Shaping a minibinder against an Acidiplasma archease

A phenylalanine stands out from a helix of the target, an archease domain-containing protein from Acidiplasma. Asparagines and acidic side chains flank its ring, and strands and loops complete the site. The binder is a helical protein of 71 residues. Every structure and every effect on binding described here is computed, and none is measured.

The target sequence: MRYRLLKDTGDLKIKVYGRTYTEIFNNAVYAMSMSIIKVHNPKIEVEKNIELHTNNYESLLINLLNDVLFYFETQDTLFFNSKLNVDDFYGVTGKLLGMHIPEKVNYEYIIKAATYHDLEIMPDKNHAIIVFDI

The starting binder: MSEEEIEQEINRAMLDVARVIKRLKREGERVEEGIEFLEEEVEEIEERYGDASERFKEKVEILIEELERLR

Here is the predicted structure of the unmutated complex.
């Protein structure tokens, strides 16, 4: 299991599983994207190389997720998966793997932003908690 | 204001602009007042946050290109 939706009032709260920052980050991209559009057997149609550097893992994850949202909003591309590596110096590098958005699709959630609210990234406890503004 | 608070404000502002542009494109509306308002919002983001990172500069350029495509 890569993620689970948690009950929350007014927001979308997601528990993301992973034993490393790398696992958590890849599963977070998947979790957020599947919460926008639930896609069965998606095909990879687009790849995007990415590289981000910040000063801590919290900002690294939040900026990554908001970048994925930005491409979804501006380029009609949903990056539902990824092959990312998170290093010990608050950097993430790798590829986002995505698909073009069909003209008619059922959205699960309209996610406005990934937020720092109640953000917990705890690979030593095998999970992260992420709250999205909807 | 902390760096995280600034980044959150930038990310949210850019995403808000992106969603409005997307709505205008989908509906086929070309309301000049709306385009001018969004151009002003992008200029304000650029002026206030344009030196924050190369990444934010790239996003500002994408928003400008999308606004030009609306005209």
């Amino acid at each position: 299991m890569r993620y689970r939706l948690l009950k929350d009032t007014g927001d979308l709260k997601i528990k993301v599983y992973g034993r490393t920052y790398t696992e958590i980050f890849n599963n977070a991209v998947y979790a957020m994207s599947m919460s926008i559009i639930k896609v069965h057997n998606p095909k990879i149609e687009v790849e995007k190389n990415i590289e981000l550097h910040t000063n801590n893992y919290e900002s690294l994850l939040i900026n990554l997720l908001n970048d994925v949202l930005f491409y979804f909003e501006t380029q009609d591309t949903l990056f539902f998966n990824s092959k990312l590596n998170v290093d010990d110096f608050y950097g993430v590098t790798g590829k986002l793997l995505g698909m073009h958005i069909p003209e008619k699709v059922n959205y699960e959630y309209i996610i406005k932003a990934a937020t720092y609210h109640d953000l917990e990234i705890m690979p030593d406890k095998n999970h992260a908690i992420i709250v999205f503004d909807i | 204001m902390s760096e995280e608070e600034i980044e959150q404000e930038i990310n949210r502002a850019m995403l808000d602009v992106a969603r409005v542009i997307k709505r205008l494109k989908r509906e086929g509306e070309r309301v000049e007042e709306g385009i001018e308002f969004l151009e002003e919002e992008v200029e304000e983001i650029e002026e206030r946050y344009g030196d924050a990172s190369e990444r934010f500069k790239e996003k500002v350029e994408i928003l400008i290109e999308e606004l030009e495509r609306l005209r």

The binder lays its first and third helices across the site, with its Met14, Leu15, Lys59, Ile62 and Leu63 gathered around that phenylalanine, target Phe70. Each variant is made from the best design so far, called the reference, and compared with it.

What does Glu66→Arg do, at a spot on the binder's third helix that only grazes target Thr74? Predicted binding stays about the same, and the starting design remains the reference. The arginine rests against Thr74 and hydrogen bonds to its backbone, but binder Arg55 loses a bond to the backbone of target Asn63, which may offset the gain.

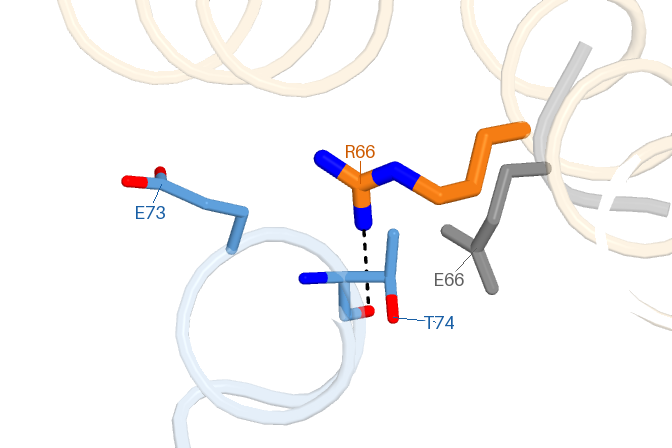
Glu66→Arg is shown beside target Glu73 and Thr74, with the old side chain gray, the new one orange and target residues blue. Here and below, any dashes link polar atoms that lie close in one sampled model; the text follows the consensus of the predictions, so the two can differ.

What about a ring in place of the same lightly engaged glutamate, Glu66→Tyr? This too is predicted to bind much like the reference and is not kept. The tyrosine lies against target Glu73 and Thr74 and bonds to the Glu73 backbone, while hydrogen bonds to target Asn63 and Tyr116 disappear elsewhere. Contacts again seem to be traded.

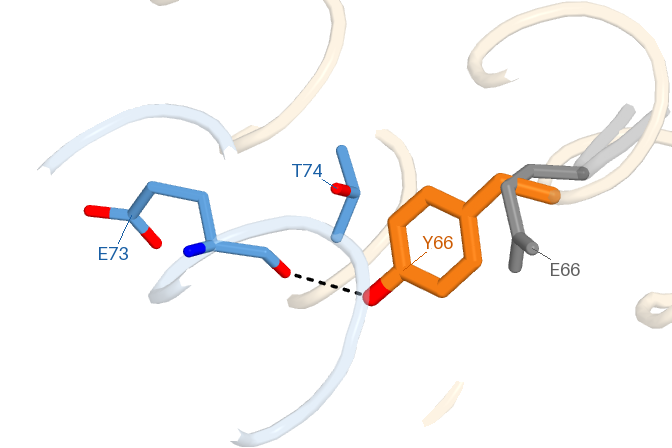
Glu66→Tyr is shown with target Glu73 and Thr74.

What follows from Lys22→Arg on the first helix, where the lysine forms a salt bridge with target Glu73? The variant is predicted to bind far better and becomes the reference. The arginine lies along target Phe72 and Glu73, pairs with Asp76 and hydrogen bonds to Tyr107, while binder Ala18 settles against target Phe70 and Glu73. In this design, arginine's longer reach and broad charged tip probably let it join groups that lysine misses.

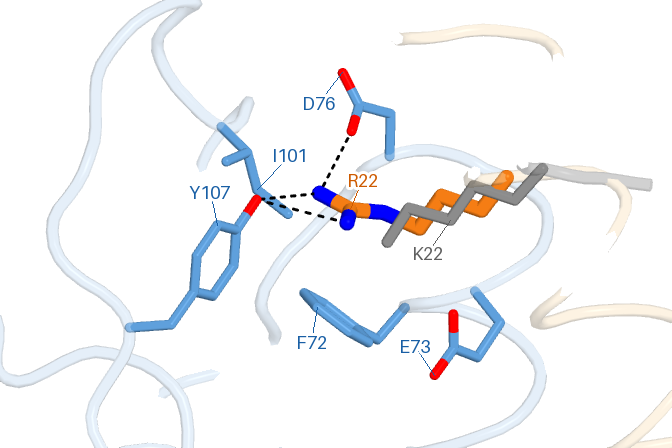
Lys22→Arg is shown among target Phe72, Glu73, Asp76 and Tyr107.

How does Lys25→Arg + Ile62→Ala fare, given that the lysine brushes target Thr74 and the isoleucine sits against Phe70 and Thr74? It is predicted to bind worse, so both swaps are dropped. Binder Arg25 gains a salt bridge to target Asp76 and a bond to the Glu73 backbone, but Ala62 no longer reaches Thr74, and binder Met14 leaves Phe70. Thinner packing may be the cost, though neither swap is tested alone.

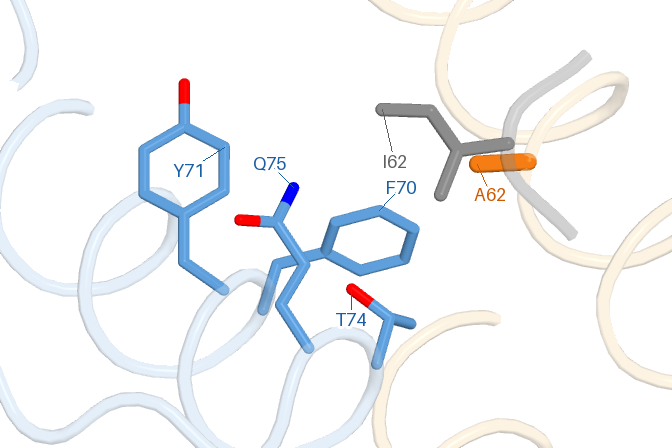
Ile62→Ala is shown with target Phe70, Tyr71, Thr74 and Gln75.

What happens with Ala18→Tyr + Glu66→Lys, where the alanine touches target Phe70 and Glu73 and the glutamate skims Thr74? Predicted binding is far worse, and the pair is discarded. No reliable bound arrangement emerges. Since position 66 has accepted other large side chains, the likelier cause is a tyrosine crowding a space suited to alanine's methyl group.

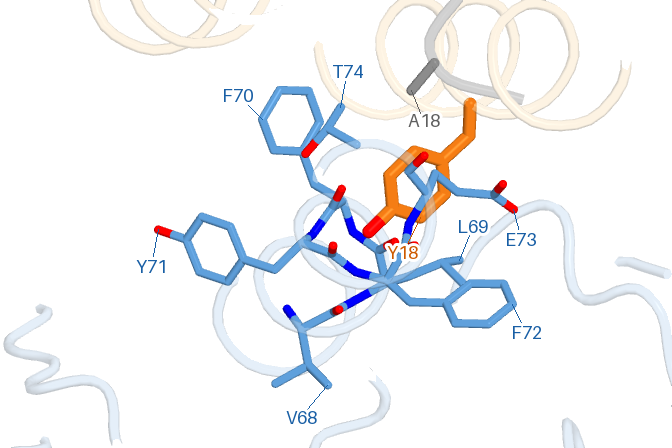
Ala18→Tyr is laid onto the reference pose, near target Leu69, Phe70 and Glu73.

What comes of Leu24→Met + Lys59→His, when the leucine has no lasting target contact and the lysine touches target Phe70 and pairs with Asp67? This variant is predicted to bind better, and both swaps enter the reference. Binder His59 hydrogen bonds to Asp67 and rests on Phe70, while Met24 stays out of the interface. A polar ring plausibly suits a spot between an acid and an aromatic, although its share of the gain is not isolated.

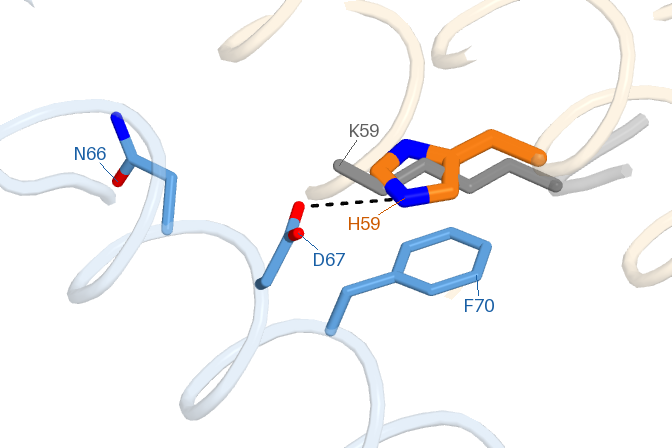
Lys59→His is shown with target Asn66, Asp67 and Phe70.

How does the charge reversal Glu4→Lys play out, where the start of the first helix leans on target Tyr116? Predicted binding hardly moves, and the reference keeps its glutamate. Lysine leans on the same ring, suggesting that this contact depends little on charge.

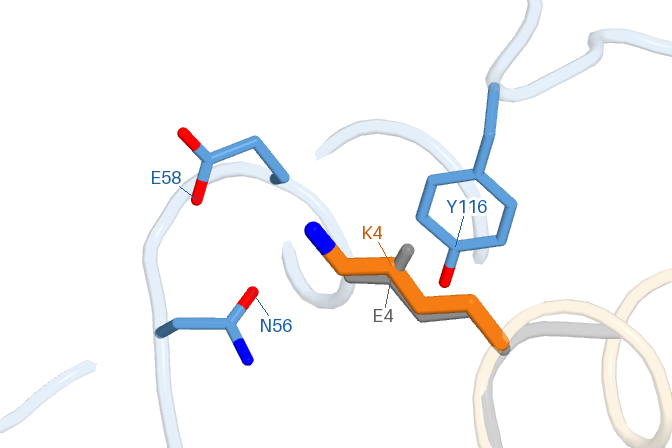
Glu4→Lys is shown with target Asn56, Glu58 and Tyr116.

What is the effect of Glu7→Ile + Gln8→Val + Arg22→Leu + Leu63→His? In the reference, the glutamate bonds to target Asn63 and Tyr116, the glutamine to the Tyr116 backbone, and the arginine to Asp76 and Tyr107, while the leucine touches Phe70. The variant is predicted to bind far worse and is set aside. Binder Ile7 and Val8 still touch Tyr116, and His63 meets Phe70 and Thr74, but Leu22 scarcely reaches target Glu73. Hydrocarbon side chains cannot replace the lost polar bonds, which probably matters, though no single swap can be blamed.

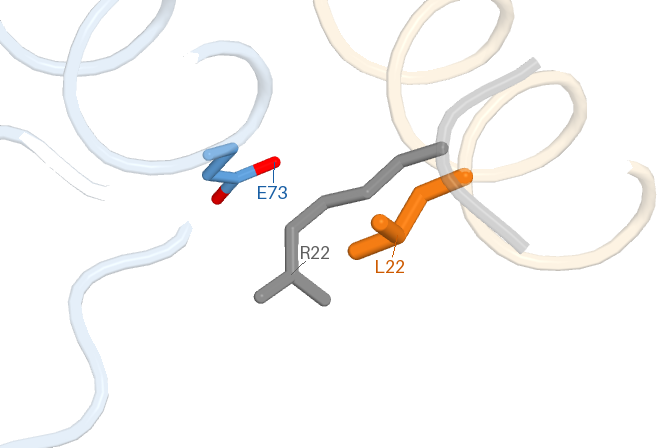
Arg22→Leu is shown near target Glu73, with the old binder laid onto the new pose.

Where does Arg22→Lys + Ile62→Glu lead, with the arginine spanning target Phe72, Glu73, Asp76 and Tyr107 and the isoleucine on Phe70 and Thr74? The prediction is about level, so the reference stands. Binder Lys22 makes only a salt bridge to Glu73, and Glu62 just skims target Phe70 and Tyr71. The contacts do not explain why so much can be given up, particularly after arginine's earlier gain.

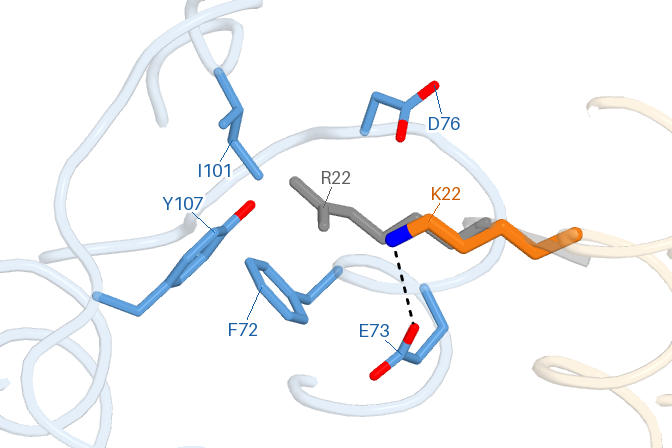
Arg22→Lys is shown among target Phe72, Glu73, Asp76 and Tyr107.

What does Ser2→Thr + Gln8→Asn + Ser53→Ala + Glu66→Gln bring? Neither serine has a steady target contact, the glutamine touches target Thr115 and Tyr116 and bonds to the latter's backbone, and the glutamate grazes Thr74. Binding is predicted to be better, and all four swaps are carried forward. Binder Asn8 keeps the glutamine's contacts with a shorter side chain, and Gln66 remains peripheral. Elsewhere, binder Arg19 gains a salt bridge to target Glu73 and Met14 meets target Asn66, while binder Glu7 loses its hydrogen bonds. A less flexible amide at position 8 or a helix-favoring alanine at 53 could help, but the credit belongs to the set.

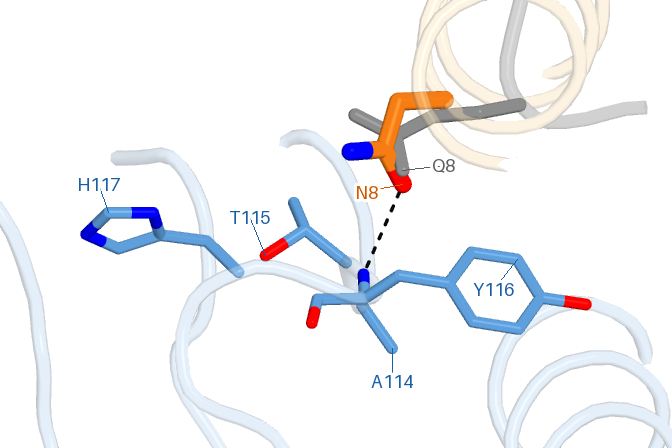
Gln8→Asn is shown with target Ala114, Thr115, Tyr116 and His117.

How does the third helix respond to Arg55→Ser + Leu63→Lys, where the arginine bonds to target Asn63 and pairs with Asp67, and the leucine lies on Phe70 and Thr74? The variant is predicted to bind far worse and is not kept. It has no dependable placement on the target. Serine is presumably too short to replace arginine's network, and lysine brings a charge beside the Phe70 ring, so either swap could be responsible.

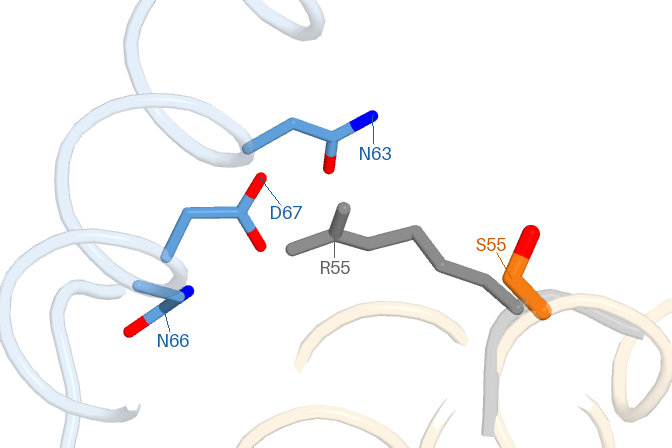
Arg55→Ser is laid onto the reference pose, beside target Asn63, Asn66 and Asp67.

What about Glu4→Arg + Arg22→Lys, with the glutamate on target Tyr116 and the arginine now paired with target Glu73 and Asp76? Predicted binding is essentially unchanged, and the reference stays. Both new side chains reproduce the old contacts, which likely accounts for the tie.

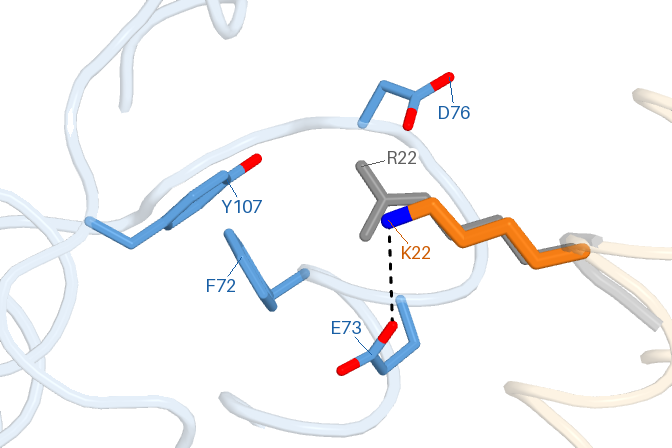
Arg22→Lys is shown with target Phe72, Glu73, Asp76 and Tyr107.

And what does Arg22→Lys do alone, starting from those same salt bridges? It is predicted to bind about as well, and arginine is retained. Lysine pairs with both target acids, and binder Arg19 gains a bond to the backbone of target Lys112. Arginine's early advantage therefore seems to depend on the surrounding design, which has since changed.

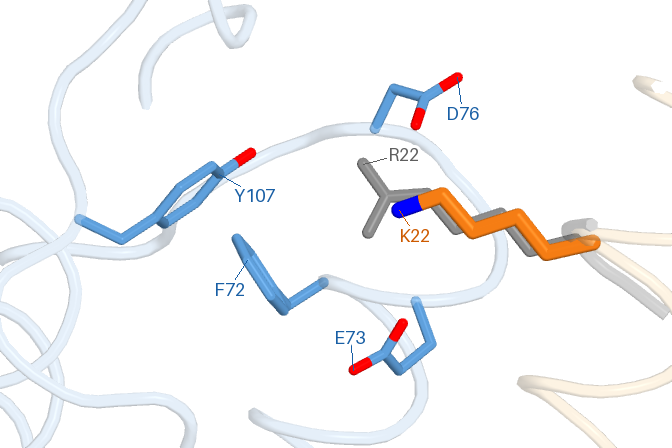
The single swap Arg22→Lys is shown near target Phe72, Glu73, Asp76 and Tyr107.

What happens with Glu4→Phe + Glu7→Thr + Leu15→Pro + His59→Phe? Both glutamates lean on target Tyr116, the leucine nestles among target Asn66, Leu69, Phe70 and Ala113, and the histidine bonds to Asp67 beside Phe70. The variant is predicted to bind far worse and is discarded, with no trustworthy model of the complex. Proline is a natural suspect, since it can disrupt the first helix while removing a central nonpolar contact. Phenylalanine also cannot make histidine's hydrogen bond, however, and the four effects cannot be separated.

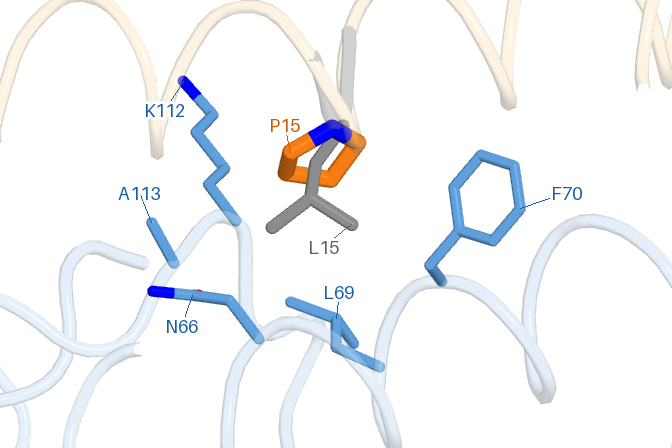
Leu15→Pro is shown with target Asn66, Leu69, Phe70, Lys112 and Ala113.

What results from Glu61→Ala, at a third-helix position with no regular partner on the target? The prediction shows no real change, and the swap is not adopted. Alanine finds no partner either, as expected of a position outside the interface.

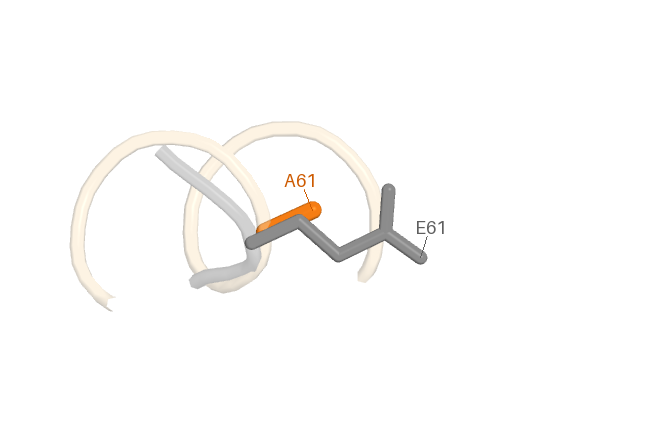
Glu61→Ala is shown, with no target residue close enough to be drawn.

How does Leu63→Ser turn out, where the binder's leucine covers target Phe70 and Thr74? Binding is predicted to be worse, so leucine stays. Serine hardly reaches either residue, and binder Ile62 also loses touch with Phe70. Despite some new packing along the first helix, a small polar group appears to be a poor substitute for leucine's nonpolar bulk.

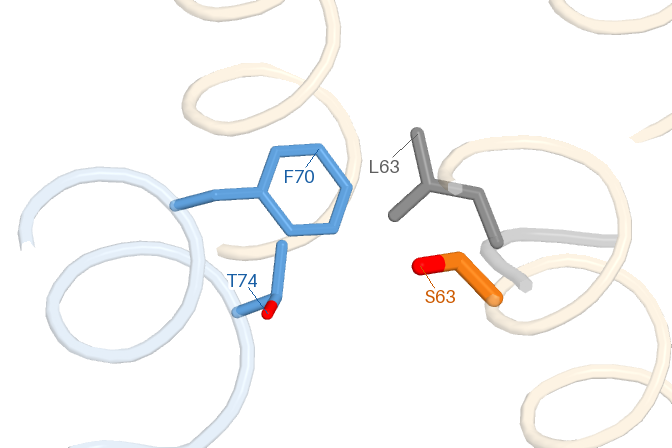
Leu63→Ser is shown with target Phe70 and Thr74.

What does Arg12→Asp + Ile62→Leu do, when the first-helix arginine lies beside the like charge of target Lys112 and pairs with Asp133, and the isoleucine rests on Phe70? Predicted binding is far worse, and neither swap is kept. Binder Asp12 only brushes target Ala113, Leu62 only skims Phe70, and binder Asn8 loses its bond to the target Tyr116 backbone. Since position 62 has tolerated looser contact before, the likelier cause is an acid placed near the negative charge of Asp133.

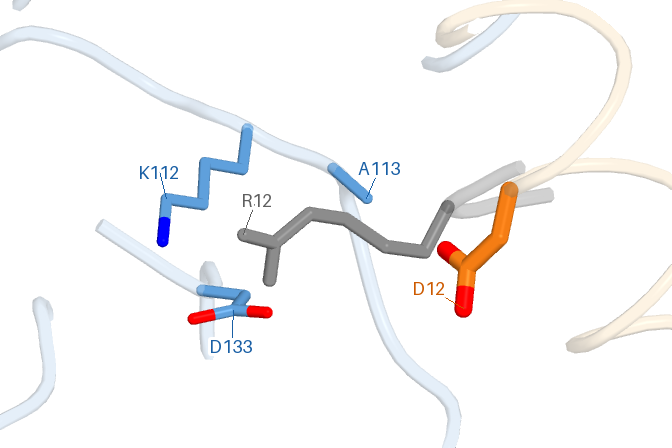
Arg12→Asp is shown with target Lys112, Ala113 and Asp133.

How does Asn8→Leu + Ala18→Ile fare, with the asparagine against target Thr115 and bonded to the Tyr116 backbone, and the alanine on Phe70? The pair is predicted to bind far worse and is dropped. The binder cannot be placed on the target with any certainty. Leucine lacks the amide for that backbone bond, and branched isoleucine may crowd Phe70, so either or both could be at fault.

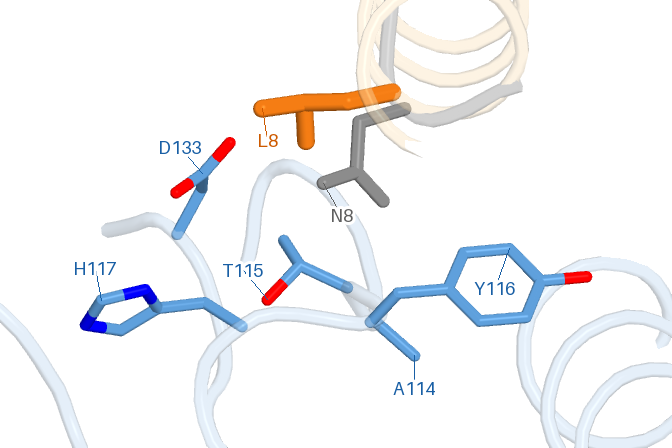
Asn8→Leu is laid onto the reference pose, near target Thr115, Tyr116 and Asp133.

What comes of Arg12→Tyr + Arg22→Lys, where the first arginine pairs with target Asp133 and the second with target Glu73 and Asp76? The variant is predicted to bind about equally well, and the reference is unchanged. Binder Tyr12 lies against target Ala113 and hydrogen bonds to Asp133, while Lys22 keeps the salt bridge to Glu73. A neutral hydrogen bond donor can apparently stand in for the positive charge at position 12.

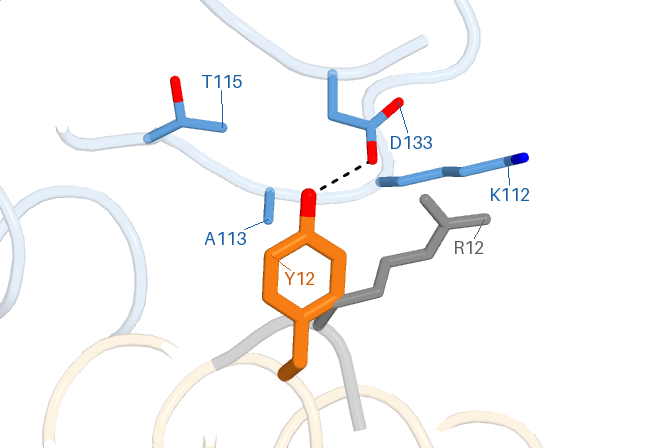
Arg12→Tyr is shown with target Lys112, Ala113, Thr115 and Asp133.

The best design overall carries Ser2→Thr + Gln8→Asn + Lys22→Arg + Leu24→Met + Ser53→Ala + Lys59→His + Glu66→Gln. It is predicted to bind far better than the starting binder, and its interface is modelled with confidence.

Its sequence: MTEEEIENEINRAMLDVARVIRRMKREGERVEEGIEFLEEEVEEIEERYGDAAERFKEHVEILIEQLERLR

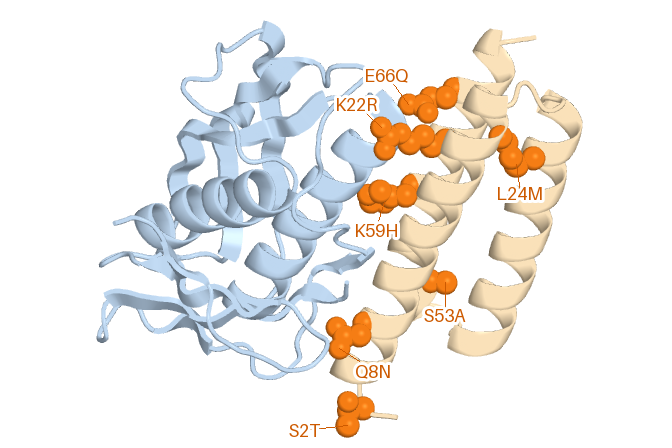
The whole final complex is shown with the target pale blue, the binder pale orange and the side chains that differ from the start as orange spheres.

What, then, does this target want from a binder? The predictions favor a nonpolar cover for target Phe70, built from binder Leu15, Ile62 and Leu63, with a small alanine at 18. Around that core, they favor partners for the target's acids: Arg55 and His59 for Asp67, Arg19 for Glu73, and a positive side chain at 22 for Glu73 and Asp76. Arginine at 22 gives the only gain traced to a single swap, although lysine matches it in later designs. At the other end of the site, they favor a hydrogen bond donor at binder position 12 for target Asp133 and an amide at 8 for the target Tyr116 backbone. Binder positions 4, 61 and 66 appear tolerant.

The predictions argue against a small polar residue at binder position 63. With less certainty, because these swaps come in groups, they also argue against bulk at 18, an acid at 12, proline at 15, a short side chain at 55, and purely nonpolar side chains at 8 and 22.